The starting design is a 63-residue minibinder that lays two helices and their connecting loop against a mostly helical surface of its target, a phage gp6-like head-tail connector protein from Gammaproteobacteria. All structures here are predicted, and every effect on binding is computed from them rather than measured.

The target reads: MLTLISIKRQLRLEDEDLDDNQQGYLLELEAAAVDMLEQHLNRKLYADQQAIDDDPAATVTALVIPPSVKRAGLMLVSDMYENRGVTSILSLNDNPVFKAALNPYRIYPNGY

The starting binder reads: MTREEALEELRDSMELFRQIMGDLDEMYAEGIDAEGMSPEAFKAKLTREFQAWLDRQVEARLN

Co-folded model of the target and the binder:
Amino acid sequence: MLTLISIKRQLRLEDEDLDDNQQGYLLELEAAAVDMLEQHLNRKLYADQQAIDDDPAATVTALVIPPSVKRAGLMLVSDMYENRGVTSILSLNDNPVFKAALNPYRIYPNGY
Amino acid sequence: MTREEALEELRDSMELFRQIMGDLDEMYAEGIDAEGMSPEAFKAKLTREFQAWLDRQVEARLN
């Protein structure tokens, strides 16, 4: 979903700055960020329509990750990287730009 | 720290703001509205809220 190239750009890292262990760690942070985005949106995220078509568990709420949601995910990865892998969606919900990136795509559980 | 140093720490949020302002046009073209508002109204609201948020973040770092 979030590419390693985009994560490195967000963190201002170059290929020479990362070994295989650090790249693996960044990919773990990407997975955690995607999980947090999915929990906030109440939707499963997919890289493209083919990924939805290939998933027999996909529902009508499946979402091909939009550009604004990718940008929010990159912010989550950056925050976890700088804070030893601990970040709260509540902390970023105080940021109005983060909310603007996500909330238009959010499905609210109580019908609001 | 200085105001310049505080703004440097907040550069990712300022870049996100610029990116999301551009994304809003794409969202509206695709039929997704923000909070039921027109693009102009939502962008004005977001700009005001982000400026207030940014001012608070800078002030917190100066102290």
């Amino acid at each position: 979903m979030l590419t390693l190239i985009s994560i490195k750009r967000q963190l201002r890292l170059e290929d020479e700055d990362l070994d295989d262990n650090q790249q693996g760690y960044l990919l773990e942070l990407e997975a955690a960020a995607v999980d947090m985005l999915e929990q906030h949106l109440n939707r499963k995220l997919y890289a493209d329509q083919q990924a939805i078509d290939d998933d027999p568990a996909a529902t009508v709420t499946a979402l091909v990750i939009p550009p604004s949601v990718k940008r929010a995910g990159l912010m989550l990865v950056s925050d976890m990287y700088e804070n030893r892998g601990v970040t709260s969606i509540l902390s970023l919900n105080d940021n109005p730009v983060f909310k603007a990136a996500l909330n238009p795509y959010r499905i609210y559980p109580n019908g609001y | 720290m200085t105001r310049e140093e505080a703004l440097e720490e907040l550069r990712d949020s300022m870049e996100l703001f610029r990116q999301i302002m551009g994304d809003l046009d794409e969202m509206y073209a695709e039929g997704i509205d923000a909070e039921g508002m027109s693009p102009e109204a939502f962008k004005a609201k977001l700009t005001r809220e982000f400026q207030a948020w940014l001012d608070r973040q800078v002030e917190a770092r100066l102290n």

On the binder's first helix, L16, F17 and I20 gather around target V97. On either side, binder D12 and D23 form salt bridges with target R12 and R71, respectively. The loop rests on target P104 and Y105, and the second helix runs alongside target D94 to A100. Each variant is made from, and compared with, the working design, the best so far.

What happens with Q19W and F50M, where binder Q19 leans on target R71 and F50 on target V97? The variant comes out far behind in the prediction. Both contacts persist and W19 adds target P67, but binder D12 loses its salt bridge. The edits may shift the binder's seating, though neither can be blamed alone.

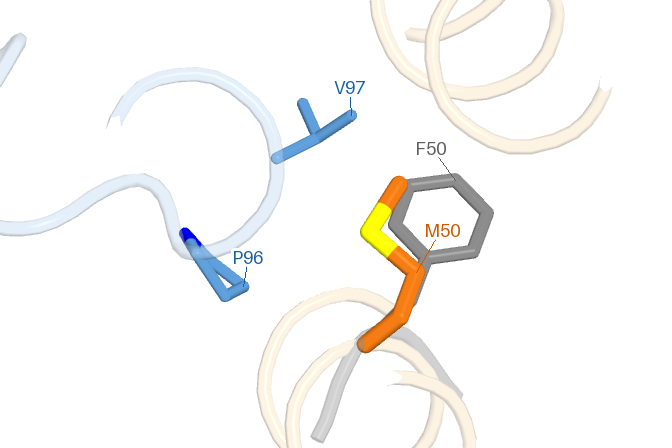
F50M is shown with the old side chain in gray, the new one in orange, and target P96 and V97 in blue. These views use one predicted model apiece and draw its polar contacts as dashes; the description keeps to bonds found in a majority of the models.

What does D12A do, given that the aspartate pairs with target R12 and touches M75? The predicted effect is strongly negative. Alanine only grazes target M75 and S78 and cannot form a salt bridge, which suggests that the charge pair matters.

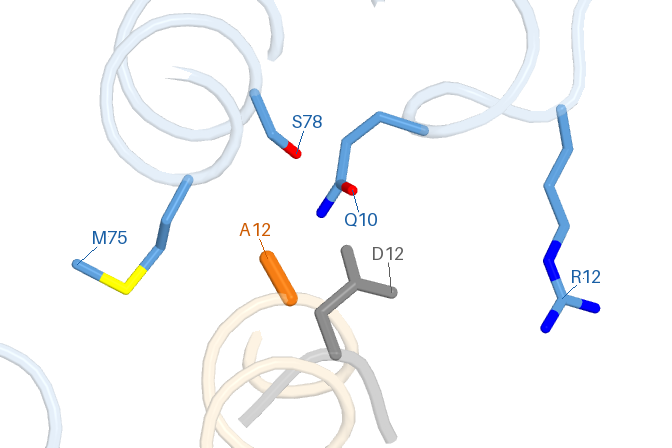
D12A is shown with target Q10, R12, M75 and S78.

How about F17L with D23I? Binder F17 touches target V97, while D23 pairs with target R71 and hydrogen-bonds to the backbone of S68. Together the edits are predicted to impair binding greatly. L17 still meets V97, and I23 lies against target P67 and S68, but the polar links at position 23 vanish, as does binder D12's salt bridge. Those losses are a plausible cause.

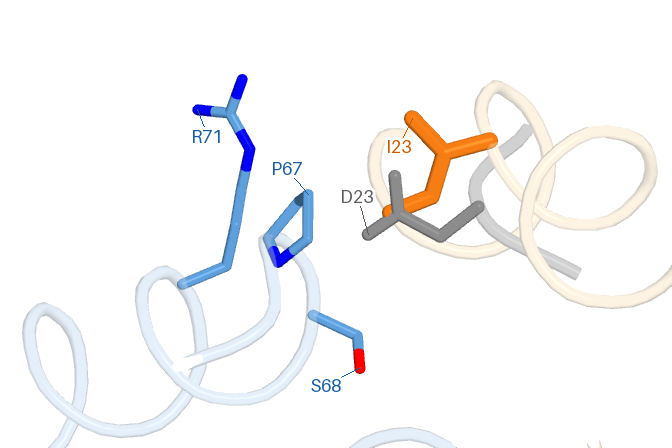
D23I appears beside target P67, S68 and R71.

Binder Q19 touches target R71, and E30 just brushes target Y105, so what follows from Q19N and E30W? This variant falls behind in the prediction. N19 keeps R71 and W30 settles on Y105, but binder I20 and D23 lose some packing, which may outweigh the gain.

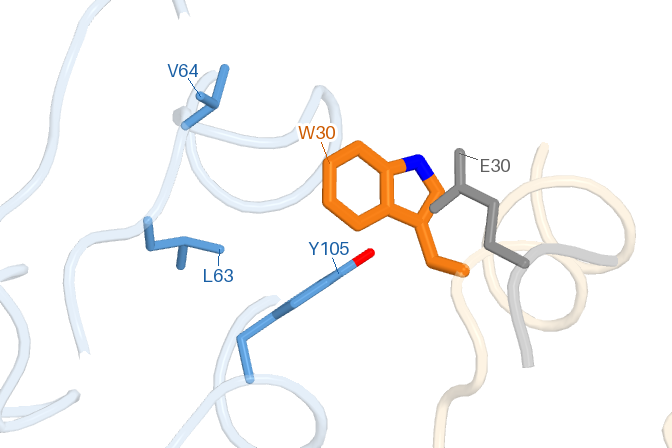
E30W is drawn with target L63, V64 and Y105.

What of E49G and W53F on the second helix? Both original residues touch target P96, and W53 also meets target N95 and hydrogen-bonds to the backbone of D94. Predicted binding is severely impaired. No reliable pose emerges, so new contacts are unknown. Glycine may loosen the helix, and phenylalanine lacks tryptophan's hydrogen-bond donor.

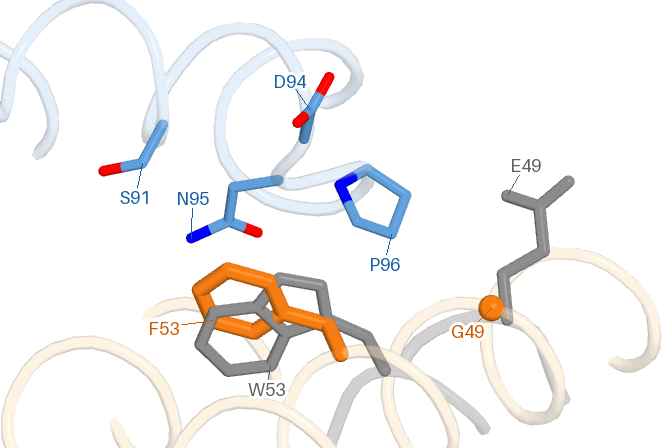
W53F and E49G are shown with target S91, D94, N95 and P96.

How do L16W and M27Y fare, when L16 sits among target R71, M75 and V97, and M27 rests on target Y105? They come out far behind in the prediction, and the binder's placement becomes uncertain. Either ring might fit poorly, but there are no contacts to settle it.

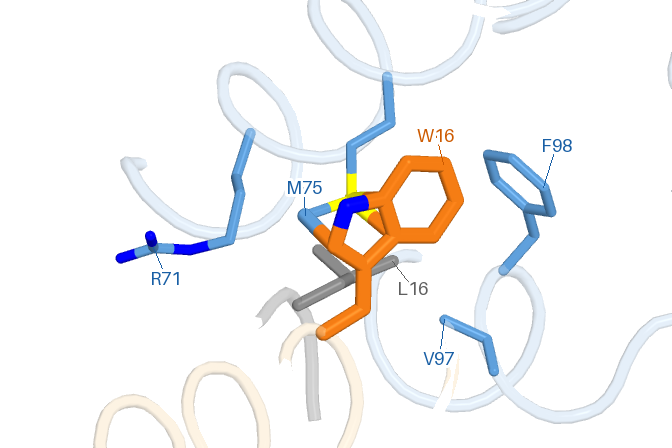
L16W appears with target R71, M75, V97 and F98.

And F17K with Q19M, at positions touching target V97 and R71, respectively? The predicted effect is large and negative. K17 stays on V97, and M19 spreads onto target P67 and S68. Target R12 now pairs with binder E8 instead of D12. A charge beside hydrophobic V97 may be costly, as may this rearrangement.

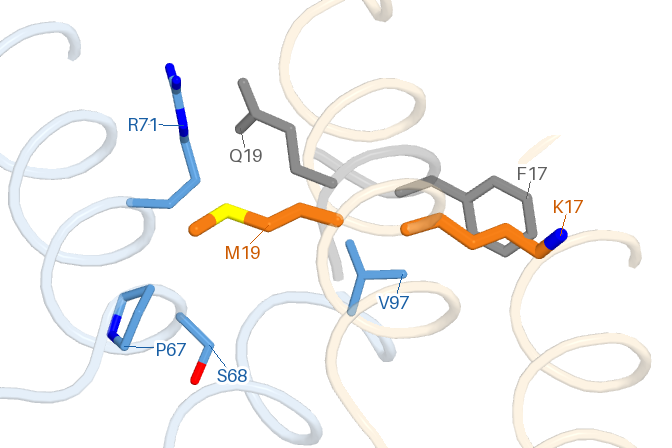
Q19M and F17K are drawn with target P67, S68, R71 and V97.

What comes of S13H and F17H, where S13 only skims target M75 and N95, and F17 lies on target V97? The pair is predicted to improve binding, and both edits enter the working design. H13 packs against M75 and hydrogen-bonds to target D79, H17 keeps V97, and binder I20 gains target R71. The longer polar reach at 13 could explain the gain, though neither edit is tested alone.

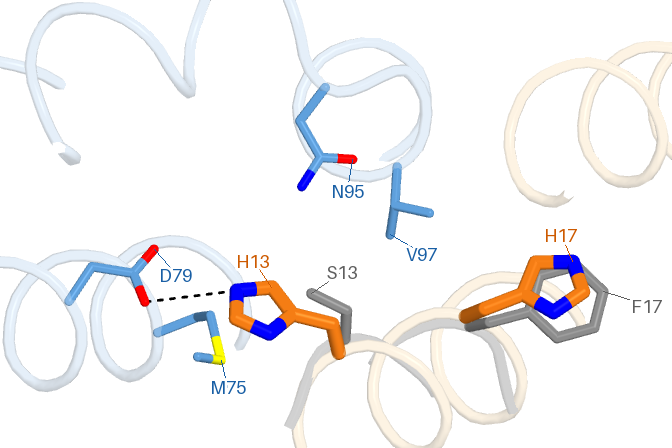
S13H and F17H are shown with target M75, D79, N95 and V97.

Binder I20 nestles among target S68, R71, V97, A100 and A101, so how does its isomer do in I20L? It comes out behind in the prediction. Leucine keeps the hydrophobic partners but gives up S68 and R71, and binder H13 loses its hydrogen bond. Isoleucine's branch near the backbone probably fits this spot better.

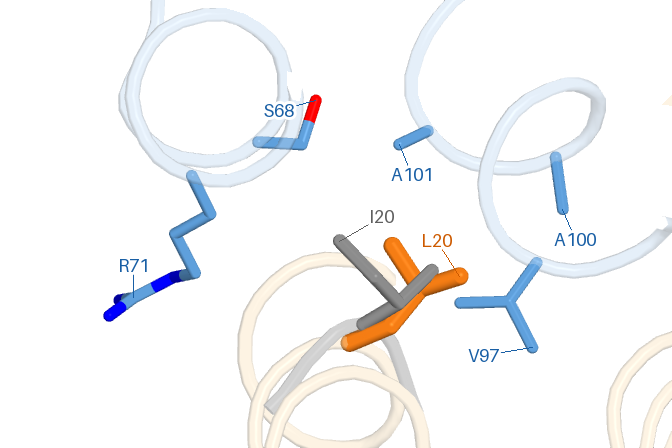
I20L appears among target S68, R71, V97, A100 and A101.

What about R11K and D23E, which both preserve charge? Binder R11 lies near the similarly charged target R12, and D23 holds target S68 and R71. The predicted effect is sharply negative, with no dependable pose to inspect. Glutamate's extra length might spoil the geometry at 23, but R11K could also contribute.

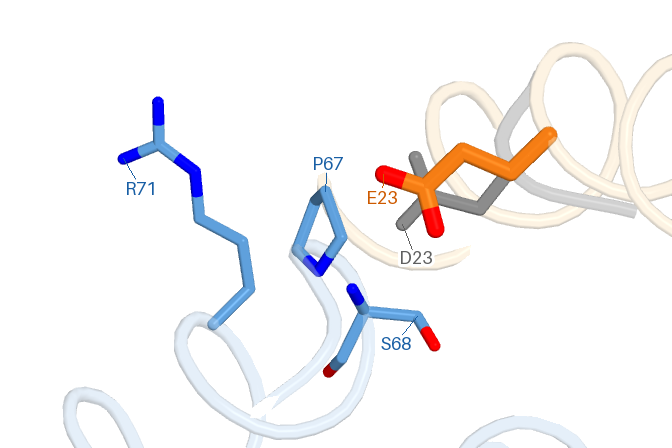
D23E is drawn with target P67, S68 and R71.

Does E30D matter, when binder E30 has no stable target contact in the working design? The prediction is about level, and the edit is not kept. D30 finds no steady partner either. Binder H13's hydrogen bond to target D79 disappears, hinting that this bond alone counts for little.

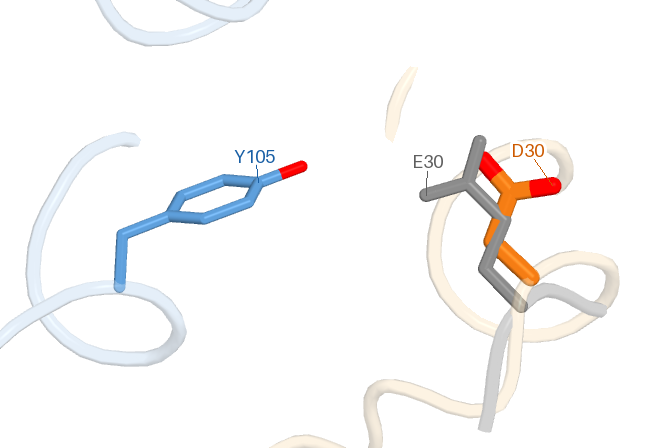
E30D is shown with target Y105.

What does the same shortening do in E49D, where the glutamate rests on target P96? Predicted binding is essentially unchanged, and the working design keeps E49. Aspartate still reaches P96, so the extra length seems dispensable.

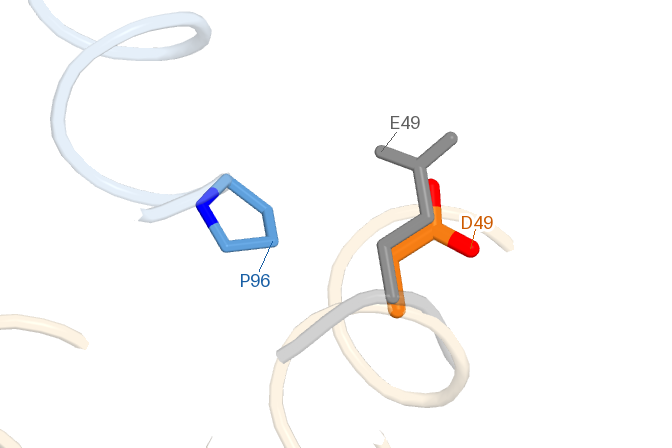
E49D appears beside target P96.

How do D33N and F42V play out, with binder D33 glancing off target P104 from the loop and F42 lying against target A100? The variant lands far behind in the prediction. Neither new residue holds a steady contact, and binder H17 and L46 lose target V97. Valine is probably too short to replace the ring, although the loop edit may share responsibility.

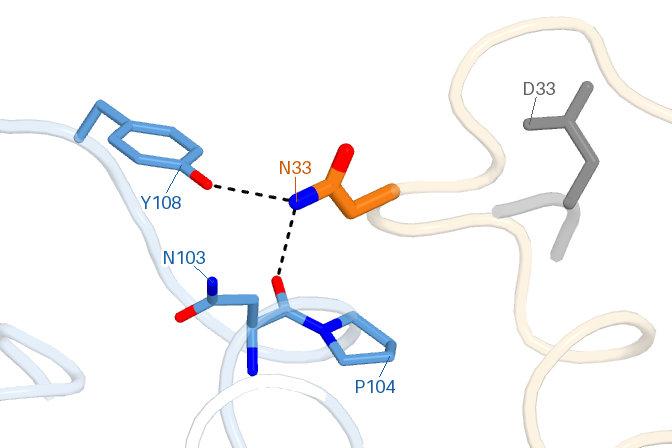
D33N is shown with target N103, P104 and Y108, with the old binder laid onto the new pose.

What if I20H puts a ring where isoleucine meets target S68, R71, V97, A100 and A101? The edit is predicted to impair binding severely. The binder cannot be placed with confidence, perhaps because a flat, polar side chain suits this largely hydrophobic site poorly.

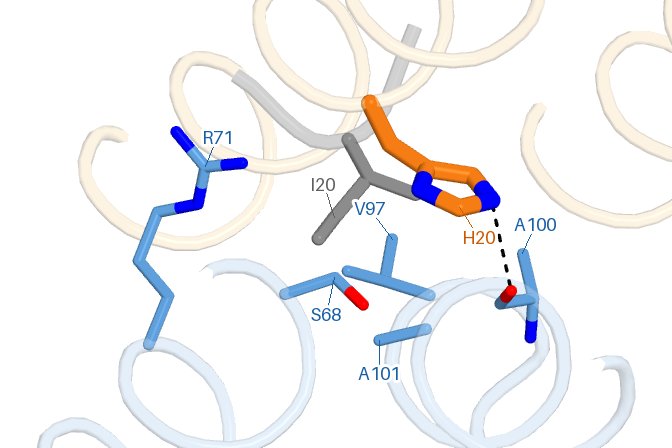
I20H is drawn among target S68, R71, V97, A100 and A101.

And if I20A at that same site accompanies L24R, where leucine has no lasting target contact? The predicted effect is heavily negative, and no trustworthy pose remains. Alanine may leave a hollow, and arginine adds a charge nearby, but their effects cannot be separated.

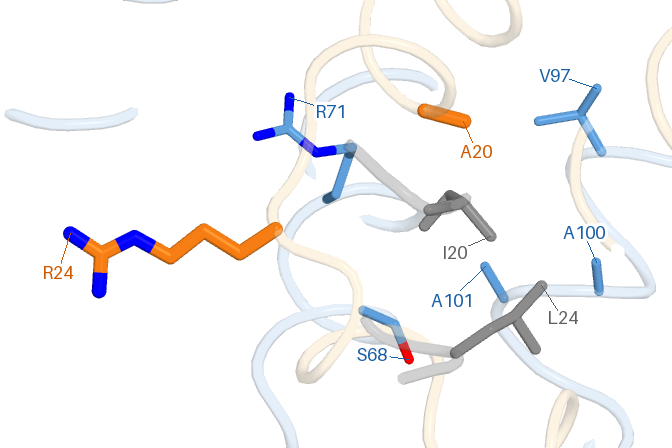
I20A and L24R appear with target S68, R71, V97, A100 and A101.

How does D23T do, replacing the aspartate that links to target S68 and R71? It comes out far behind in the prediction, leaving the pose unresolved. Threonine is shorter and uncharged. Alongside the variants carrying isoleucine and glutamate, this suggests that both charge and reach matter here.

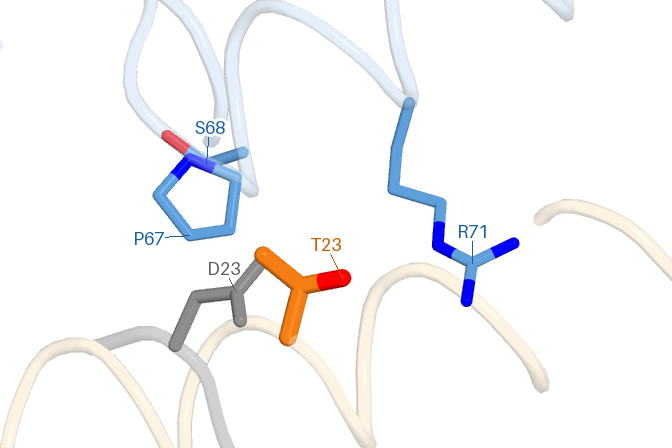
D23T is shown with target P67, S68 and R71.

What does L16F bring to the leucine's place among target R71, M75 and V97? The predicted effect is positive, and F16 joins the working design. The ring keeps those partners and adds target A72 and F98, while binder W53 gains packing against target D94. Phenylalanine seems to fill space that leucine leaves open. Tryptophan may be too large, though it is tried only with M27Y.

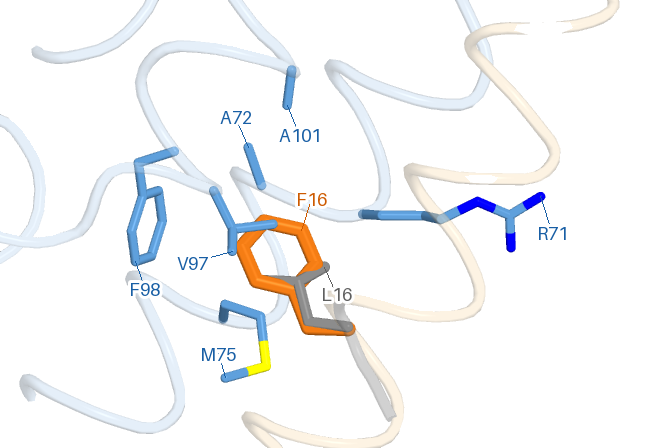
L16F is drawn with target R71, A72, M75, V97, F98 and A101.

The best design overall carries S13H, F17H and L16F. It comes out far ahead of the start in the prediction, with a confidently modelled interface.

Its sequence is: MTREEALEELRDHMEFHRQIMGDLDEMYAEGIDAEGMSPEAFKAKLTREFQAWLDRQVEARLN

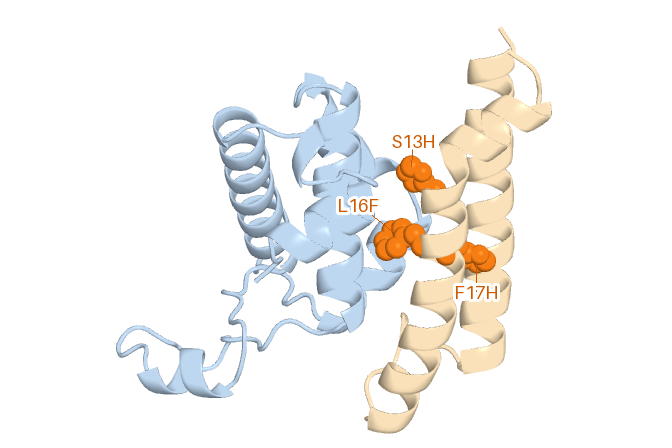
The final complex shows the target in pale blue and the binder in pale orange, with side chains that differ from the start as orange spheres.

So what does this target want from a binder? The predictions favor a closely fitted hydrophobic center, with phenylalanine at binder position 16 reaching target A72, M75, V97 and F98, and isoleucine at 20 against target V97, A100 and A101. They favor aspartates on either side, at 12 for target R12 and at 23 for target R71 and the S68 backbone. Histidines at 13 and 17 are favored as a pair. On the second helix, binder F42, F50 and W53 appear worth keeping, though each is changed only alongside another edit, while positions 30 and 49 accept either acidic residue. The predictions argue against removing the flanking salt bridges, changing the length or charge at 23, and making position 20 smaller, polar or differently branched.